The target is the HTH-type transcriptional repressor CzrA.

Target sequence: MITIKDEEILFDLADLFKVFGDSTRLRIMNVLFSGPTSVGEIAEILDMSQSAISHQLKSLKGNNLVSSKRSGRSMYYELADDHVKTIFMTGLEHIKE

Starting nanobody (VHH), numbered sequentially along the chain: QVQLVESGGGMVQPGGSLRLSCAASGFTFSSYDMSWVRRAPGKGPEWVSDISWNGGKTYYADSVKGRFTISRDNAKNTLYLQMNSLKPEDTALYYCVKVYVSGGELSESWGQGTQVTVSS

Predicted structure:
Amino acid sequence: MITIKDEEILFDLADLFKVFGDSTRLRIMNVLFSGPTSVGEIAEILDMSQSAISHQLKSLKGNNLVSSKRSGRSMYYELADDHVKTIFMTGLEHIKE
Amino acid sequence: QVQLVESGGGMVQPGGSLRLSCAASGFTFSSYDMSWVRRAPGKGPEWVSDISWNGGKTYYADSVKGRFTISRDNAKNTLYLQMNSLKPEDTALYYCVKVYVSGGELSESWGQGTQVTVSS
Repeated sequence: MITIKDEEILFDLADLFKVFGDSTRLRIMNVLFSGPTSVGEIAEILDMSQSAISHQLKSLKGNNLVSSKRSGRSMYYELADDHVKTIFMTGLEHIKE
Repeated sequence: QVQLVESGGGMVQPGGSLRLSCAASGFTFSSYDMSWVRRAPGKGPEWVSDISWNGGKTYYADSVKGRFTISRDNAKNTLYLQMNSLKPEDTALYYCVKVYVSGGELSESWGQGTQVTVSS
């Protein structure tokens, strides 16, 4: 059992879940499960403009949920680490129960 | 040089409405997608809405969908945000943002913002 004694940590946790609480951000993260994906590819898969996708990616990156790297002339995004993947998958598993 | 001047903010009660405007100059307004981004006290920027260069496509964050409407008038170089059914959580500094994506990199030019305060 985890006992959280510092309430600031609980507030930070709530903020993290608020970032997950947008359907467009979840759809983007779902695309990124398949590996590094460019803004153009994400936009095409989700049928959204590159500018709308890029704003969401900036938000995800600012919250450490995705990371980016340049490869050639394109910027690629991926889920930041295995913890992010685990949170997403655990939430999905819970909903399917 | 790019200039974006927001206006129309103010204090309003929950359930009220406001219409924000953004006057754009220093670039070819009709060639660029535009966004509204807001910053609540003590929080980082939150994307609100996006509109394509010709106004043909609009996108909204879940938190504002159905309540906010983005629009633009390319003849007047003006971006708009109609905000209905306002809630206290909509309290923020609202920025007009010129956006451009090249090679997957987002370039942004920001206005100075207009304050919206929703309080009883």

All structures and outcomes here are computed predictions, and none has been tested by experiment.

## Design 1: D50N

D50N, in the binder's CDR2, seems to help predicted binding relative to the starting design. Aspartate and asparagine both hydrogen-bond to target S51 and rest against target A52, near the start of the helix at the center of the binding site. The contacts do not change, so they do not explain the gain. One plausible reading is that a neutral amide costs less to remove from water than a charged carboxylate. D50N is kept, and this design becomes the current lead.

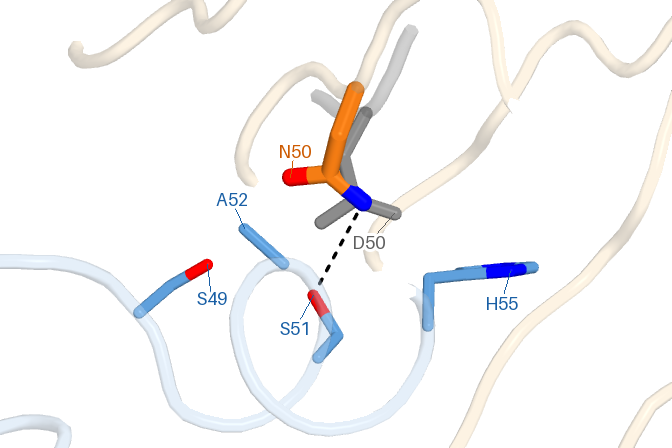
D50N beside target S49, S51, A52 and H55, with the old side chain gray, the new one orange and target residues blue. These views use one predicted model apiece and draw its polar contacts as dashes; only those that persist from model to model count as bonds in the text.

## Design 2: D33L

With D33L in CDR1, the binder is expected to bind far less avidly than the current lead. Binder D33 lies against target S51 and hydrogen-bonds to it. With leucine there, no reliable pose emerges, so new contacts cannot be assigned. Leucine's side chain has nothing to offer a serine hydroxyl, which may account for the loss.

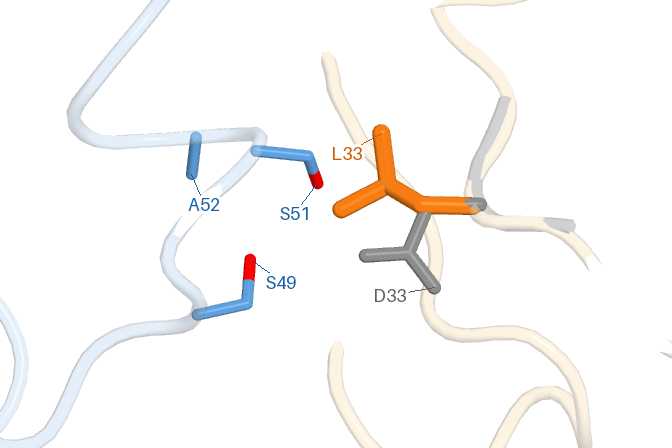
D33L overlaid on the earlier design's pose, with target S49, S51 and A52.

## Design 3: V101E

Carrying V101E in CDR3, the nanobody is predicted to be a much weaker binder than the current lead. Valine fits against target Q50 and S51, whereas glutamate keeps only the Q50 contact. The edit probably both uncovers part of the helix and puts a charge where a compact nonpolar group fits better.

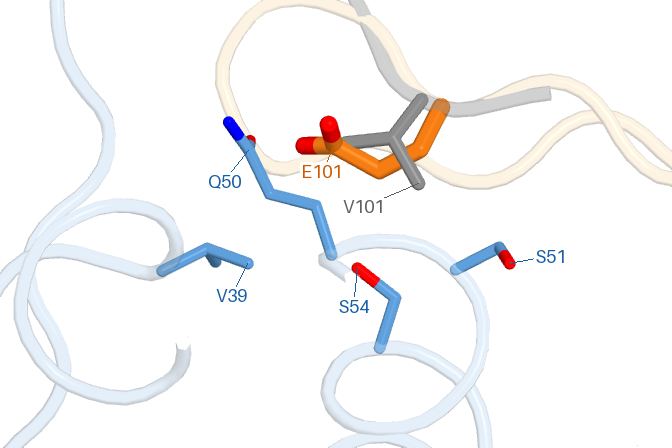
V101E with target V39, Q50, S51 and S54.

## Design 4: S35T

The predicted outcome for S35T in CDR1, compared with the current lead, is a wash. Serine touches target H55 and hydrogen-bonds to it. Threonine stays in contact but loses the bond, although it also has a hydroxyl. Either the bond contributes little or the added methyl makes up for it. The current lead keeps S35.

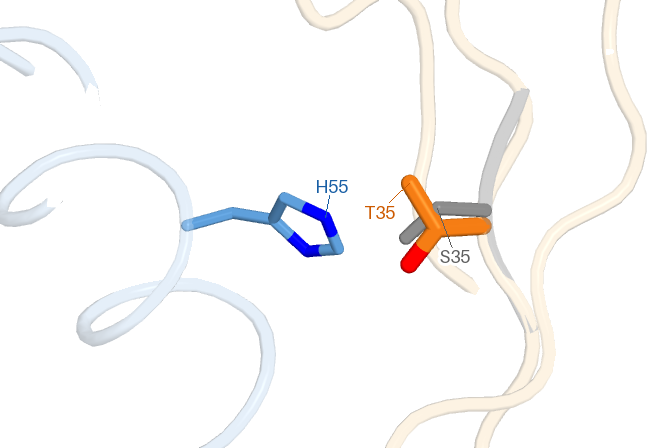
S35T next to target H55.

## Design 5: E105Y

E105Y, in CDR3, seems to hurt modelled binding. Glutamate lies across R70 and M75 on the target's strands and forms a salt bridge with the arginine. Tyrosine covers the same residues but replaces the salt bridge with a hydrogen bond. Elsewhere, binder W47 gains a hydrogen bond to target H55, and binder L106 reaches target K58. Losing the charge pair appears to outweigh these additions.

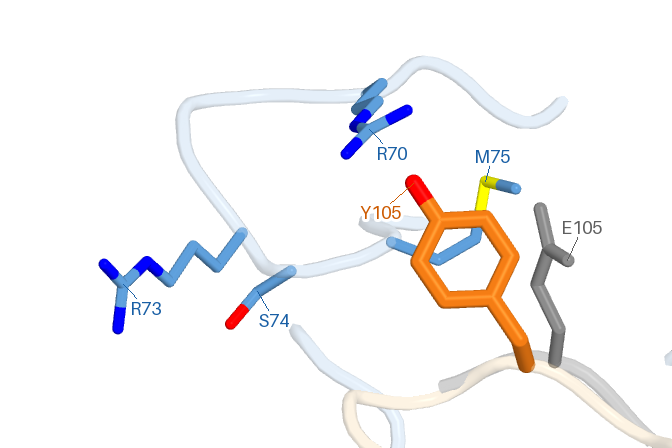
E105Y with target R70, R73, S74 and M75.

## Design 6: L106H

The binder with L106H in CDR3 is expected to bind less avidly than the current lead. Leucine sits against S54 and H55 on the target helix. Histidine keeps these contacts and adds a hydrogen bond to S54, so the contacts alone do not explain the loss. Burying a polar ring may cost more than the new bond returns.

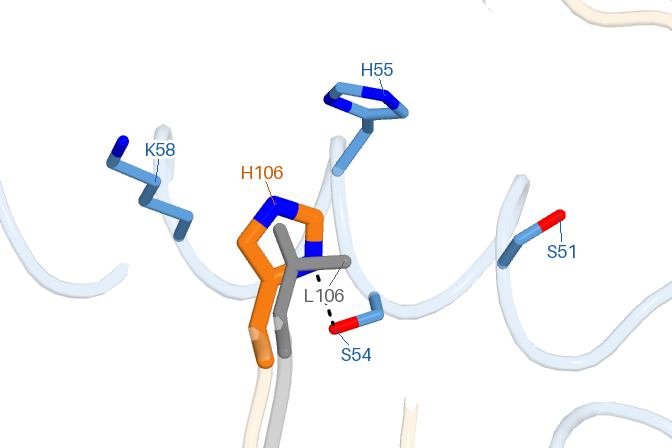
L106H beside target S51, S54, H55 and K58.

## Design 7: V99P

With V99P in CDR3, the nanobody is predicted to bind much more weakly than the current lead. Valine contacts target S51 and H55, while the proline variant cannot be placed on the target with confidence. Proline restricts the backbone and removes its amide hydrogen, so it may distort CDR3 and disturb contacts well beyond its own.

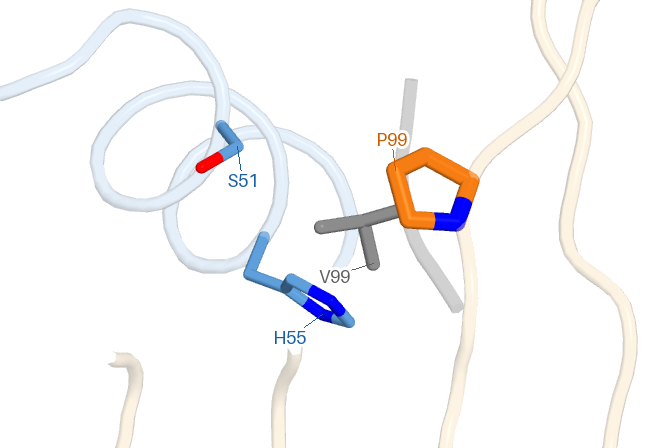
V99P superimposed on the earlier design's pose, with target S51 and H55.

## Design 8: E105D

Against the current lead, the computed outcome for E105D is a wash. The shorter aspartate gives up glutamate's packing against target R70 and M75 but keeps the salt bridge to R70, and binder W47 gains a hydrogen bond to target H55. Tyrosine at this position keeps the packing, loses the charge and fares worse, which suggests that charge matters more here. E105 stays in the binder.

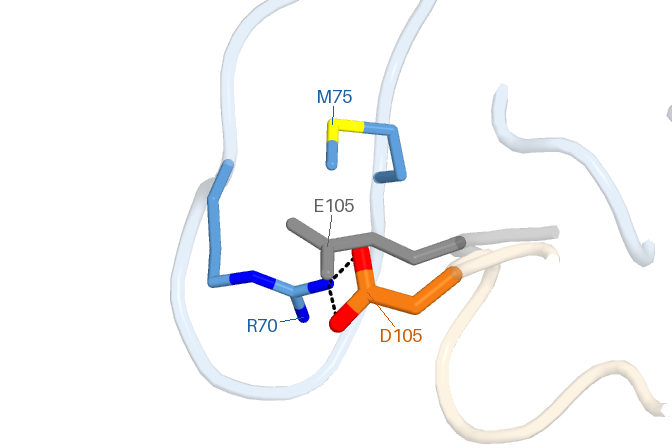
E105D with target R70 and M75.

## Design 9: Y59Q

Y59Q, in CDR2, appears to weaken predicted binding. Tyrosine spreads over the target's loop residues M48 and S49 and its helix residue A52, and hydrogen-bonds to the S49 backbone. Glutamine still touches M48 and A52 and hydrogen-bonds to S49, but no longer packs against that serine. The salt bridge from binder K43 to target D15 also disappears. A flexible amide probably covers this surface less well than a broad ring.

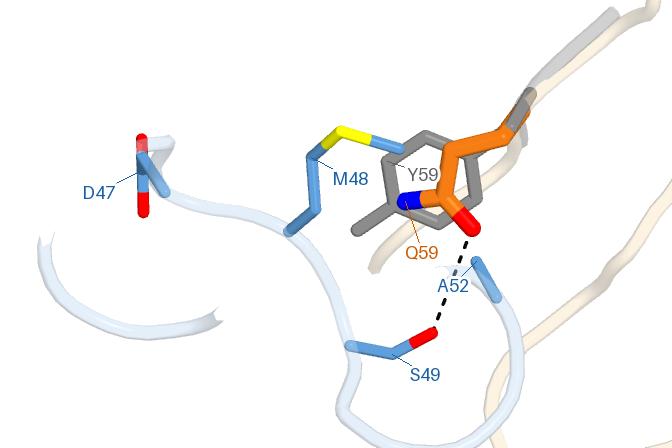
Y59Q beside target D47, M48, S49 and A52.

## Design 10: V99S

The binder with V99S is expected to bind about as avidly as the current lead. Serine trades valine's packing against target S51 and H55 for a hydrogen bond to H55. Binder Y59 picks up contacts with target T24 and Q56 but loses its bond to the target S49 backbone. Binder W47 parts from target Q56, and binder K43 from target D15. The exchanges seem to cancel, so valine is not essential here, though the current lead retains it.

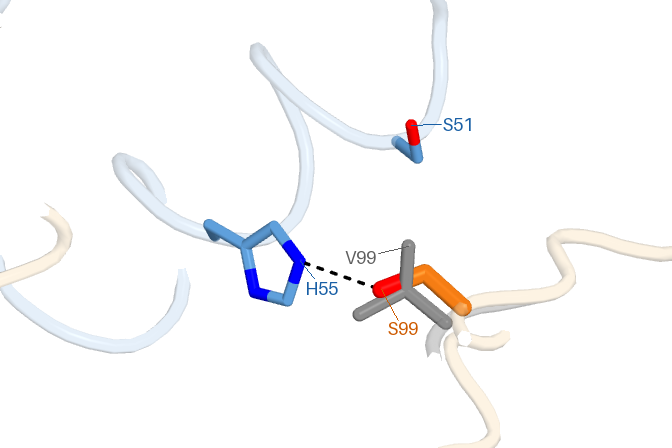
V99S next to target S51 and H55.

## Design 11: L106Y

Carrying L106Y, the nanobody is predicted to be a weaker binder than the current lead. Tyrosine keeps leucine's contacts with target S54 and H55, extends to target K58 and hydrogen-bonds to H55. As with histidine, added contacts accompany a poorer result. The site may suit leucine's aliphatic shape better than a rigid ring with a polar group.

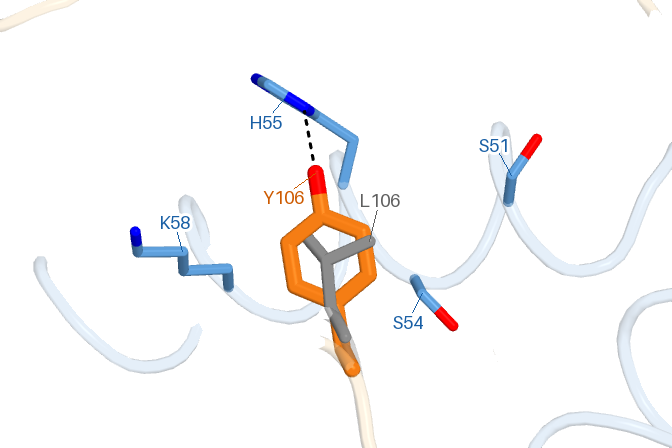
L106Y with target S51, S54, H55 and K58.

## Design 12: V97L

The predicted outcome for V97L, at the base of CDR3, is a gain over the current lead. Valine has no consistent contact with the target, and leucine only grazes target H55. More changes farther along the loop: the backbone of binder G104 gains a hydrogen bond to target Y77, and binder L106 now meets target S51. Binder V99 eases away from target H55, and the salt bridge from binder K43 to target D15 is lost.

The benefit is probably indirect, with the larger side chain adjusting how CDR3 sits. The current lead now carries D50N and V97L.

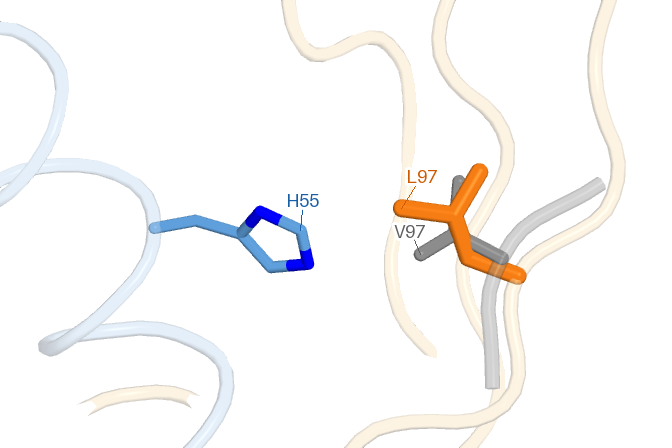
V97L beside target H55.

## Design 13: N50D

N50D, which restores the starting residue, seems to hurt predicted binding severely. Aspartate keeps asparagine's contacts with target S51 and A52 and adds hydrogen bonds to target H55 and the A52 backbone. Target H55 also gains contacts with binder V99 and E108 while losing its packing with binder S35. In CDR3, backbone bonds to target R70 and Y77 give way to one with target M75.

These exchanges do not clearly explain so large a loss. The result does agree with design 1: the neutral amide is favored whether the binder has V97 or L97.

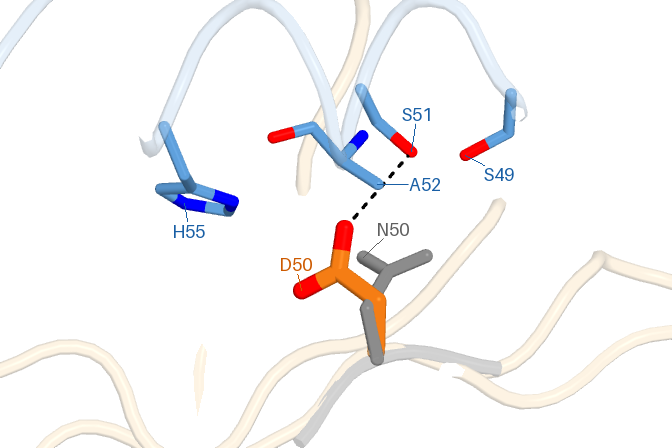
N50D with target S49, S51, A52 and H55.

## Design 14: V99N

With V99N, the binder is expected to bind far less avidly than the current lead. Valine now only brushes target S51 and H55, yet the asparagine variant has no dependable pose. Polarity alone is an unlikely cause, since serine is tolerated in design 10, although that binder lacks V97L. Asparagine's shape or backbone preferences may disturb the conformation of CDR3.

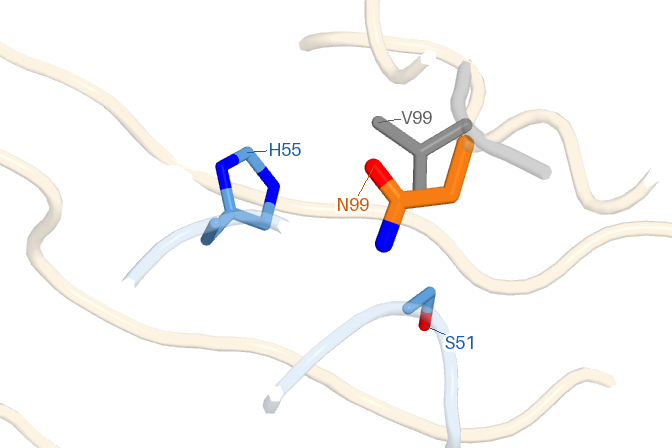
V99N overlaid on the earlier design's pose, with target S51 and H55.

## Design 15: Y59I

Carrying Y59I, the nanobody is predicted to bind more weakly than the current lead. Isoleucine touches only target M48, giving up tyrosine's packing against target S49 and A52 and its bond to the S49 backbone. Neither a polar nor an aliphatic replacement matches tyrosine, which suggests that this surface favors a broad ring combined with a hydrogen-bonding group.

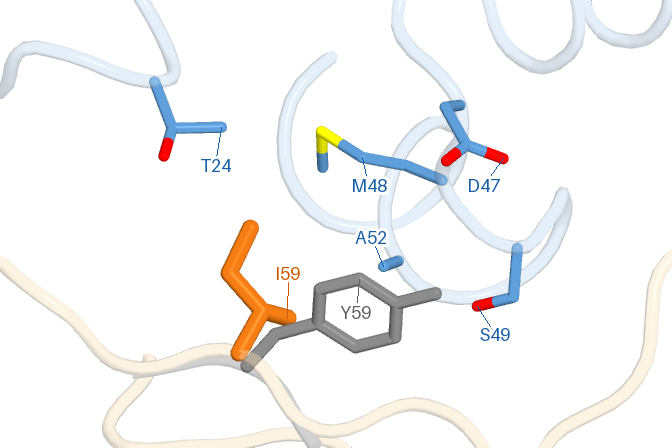
Y59I with target T24, D47, M48, S49 and A52.

## Design 16: L106I

For L106I, the computed outcome against the current lead is a loss. Leucine contacts target S51, S54 and H55, while isoleucine misses S51. Binder K43 regains its salt bridge to target D15, and binder G103 its backbone bond to target M75, without rescuing the design. These isomers are similarly hydrophobic, so the position of the branch is probably what matters.

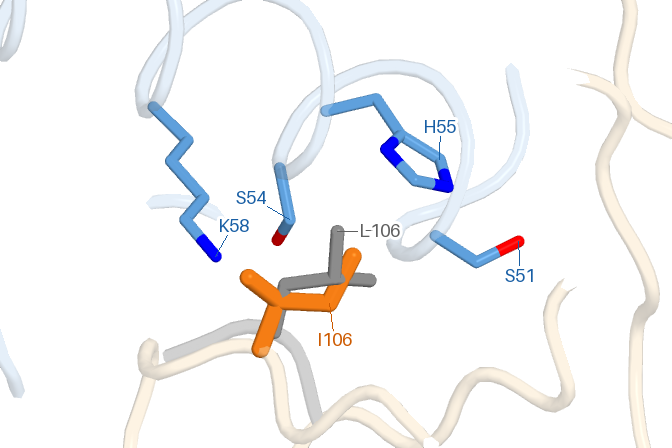
L106I beside target S51, S54, H55 and K58.

## Design 17: D33E

D33E seems to hurt modelled binding. Glutamate keeps the charge and hydrogen-bonds to target S49 and S51, but lacks aspartate's close packing against S51. Binder N50 loses its bond to target S51, binder G104 its bond to target Y77, and binder S35 its packing against target H55. New bonds from binder W47 and E108 to target H55, and contact between binder E105 and target R70, do not compensate. The extra methylene may unsettle the polar network around target S51.

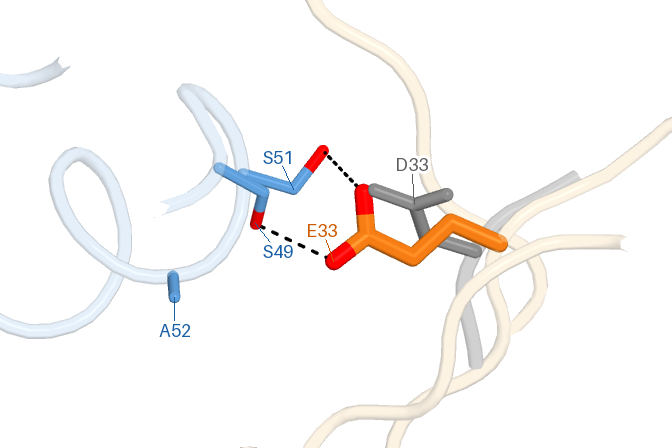
D33E with target S49, S51 and A52.

## Design 18: D33L

The binder with D33L, this time alongside V97L, is expected to bind far less avidly than the current lead. As in design 2, replacing the aspartate that touches and hydrogen-bonds to target S51 leaves no trustworthy pose. Since glutamate costs less than leucine, a polar partner for that serine appears to be the main need, with the shorter side chain preferred.

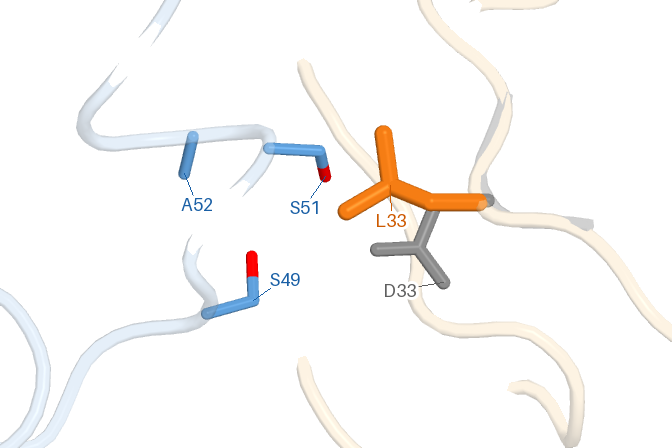
D33L superimposed on the earlier design's pose, with target S49, S51 and A52.

## Design 19: L106Q

Carrying L106Q, the nanobody is predicted to be a much weaker binder than the current lead. Leucine covers target S51, S54 and H55, whereas the glutamine variant's placement is too uncertain to assign contacts. A flexible polar amide probably cannot replace the nonpolar surface that leucine presents to the helix.

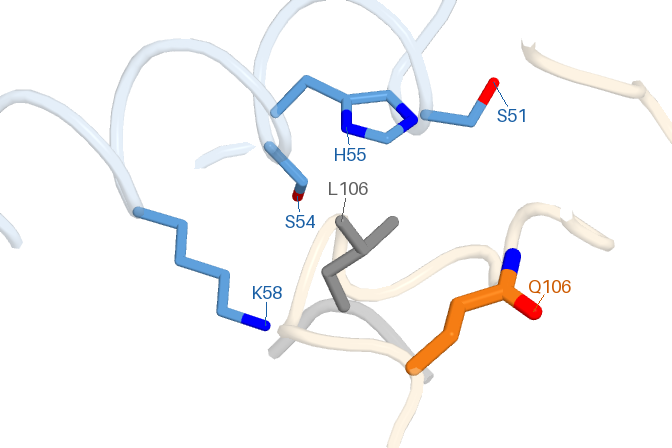
L106Q overlaid on the earlier design's pose, with target S51, S54, H55 and K58.

## The best design

Design 12, carrying D50N and V97L, is the best overall. It is predicted to bind far better than the starting nanobody, and its interface is modelled with moderate confidence.

Final sequence: QVQLVESGGGMVQPGGSLRLSCAASGFTFSSYDMSWVRRAPGKGPEWVSNISWNGGKTYYADSVKGRFTISRDNAKNTLYLQMNSLKPEDTALYYCLKVYVSGGELSESWGQGTQVTVSS

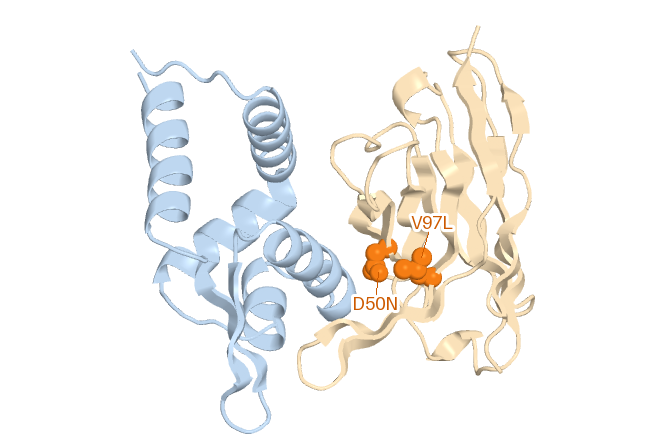
The whole final complex, with the target pale blue, the binder pale orange and the changed side chains, N50 and L97, as orange spheres.

## What CzrA wants from a binder

The predictions favor a close fit to the target helix from Q50 to K58. Around target S51, they prefer a short acidic side chain at binder position 33, a neutral amide at 50, and valine over glutamate at 101. Binder position 106 favors leucine, which covers target S51, S54 and H55 and outperforms even its isomer. Binder Y59 extends the interface onto the target loop at M48 and S49.

Within CDR3, leucine is favored at 97, apparently for its effect on the loop. Before V97L, either acidic residue serves at binder position 105 opposite target R70, although that salt bridge is absent from the final model. S35T and V99S are likewise tolerated in that earlier setting. In the final model, binder W47 rests on target H55 and Q56, binder D62 contacts target D22 and S23, and binder K57 and E108 pair with target D47 and K58, respectively. No edit tests their importance.

The predictions argue against leucine or a longer acid at binder position 33, negative charge at 50 or 101, glutamine or isoleucine at 59, proline or asparagine at 99, tyrosine at 105, and polar, aromatic or beta-branched residues at 106. Extra hydrogen bonds are a poor guide on this surface, where the predictions favor side chains of matching shape and charge over those that simply add contacts.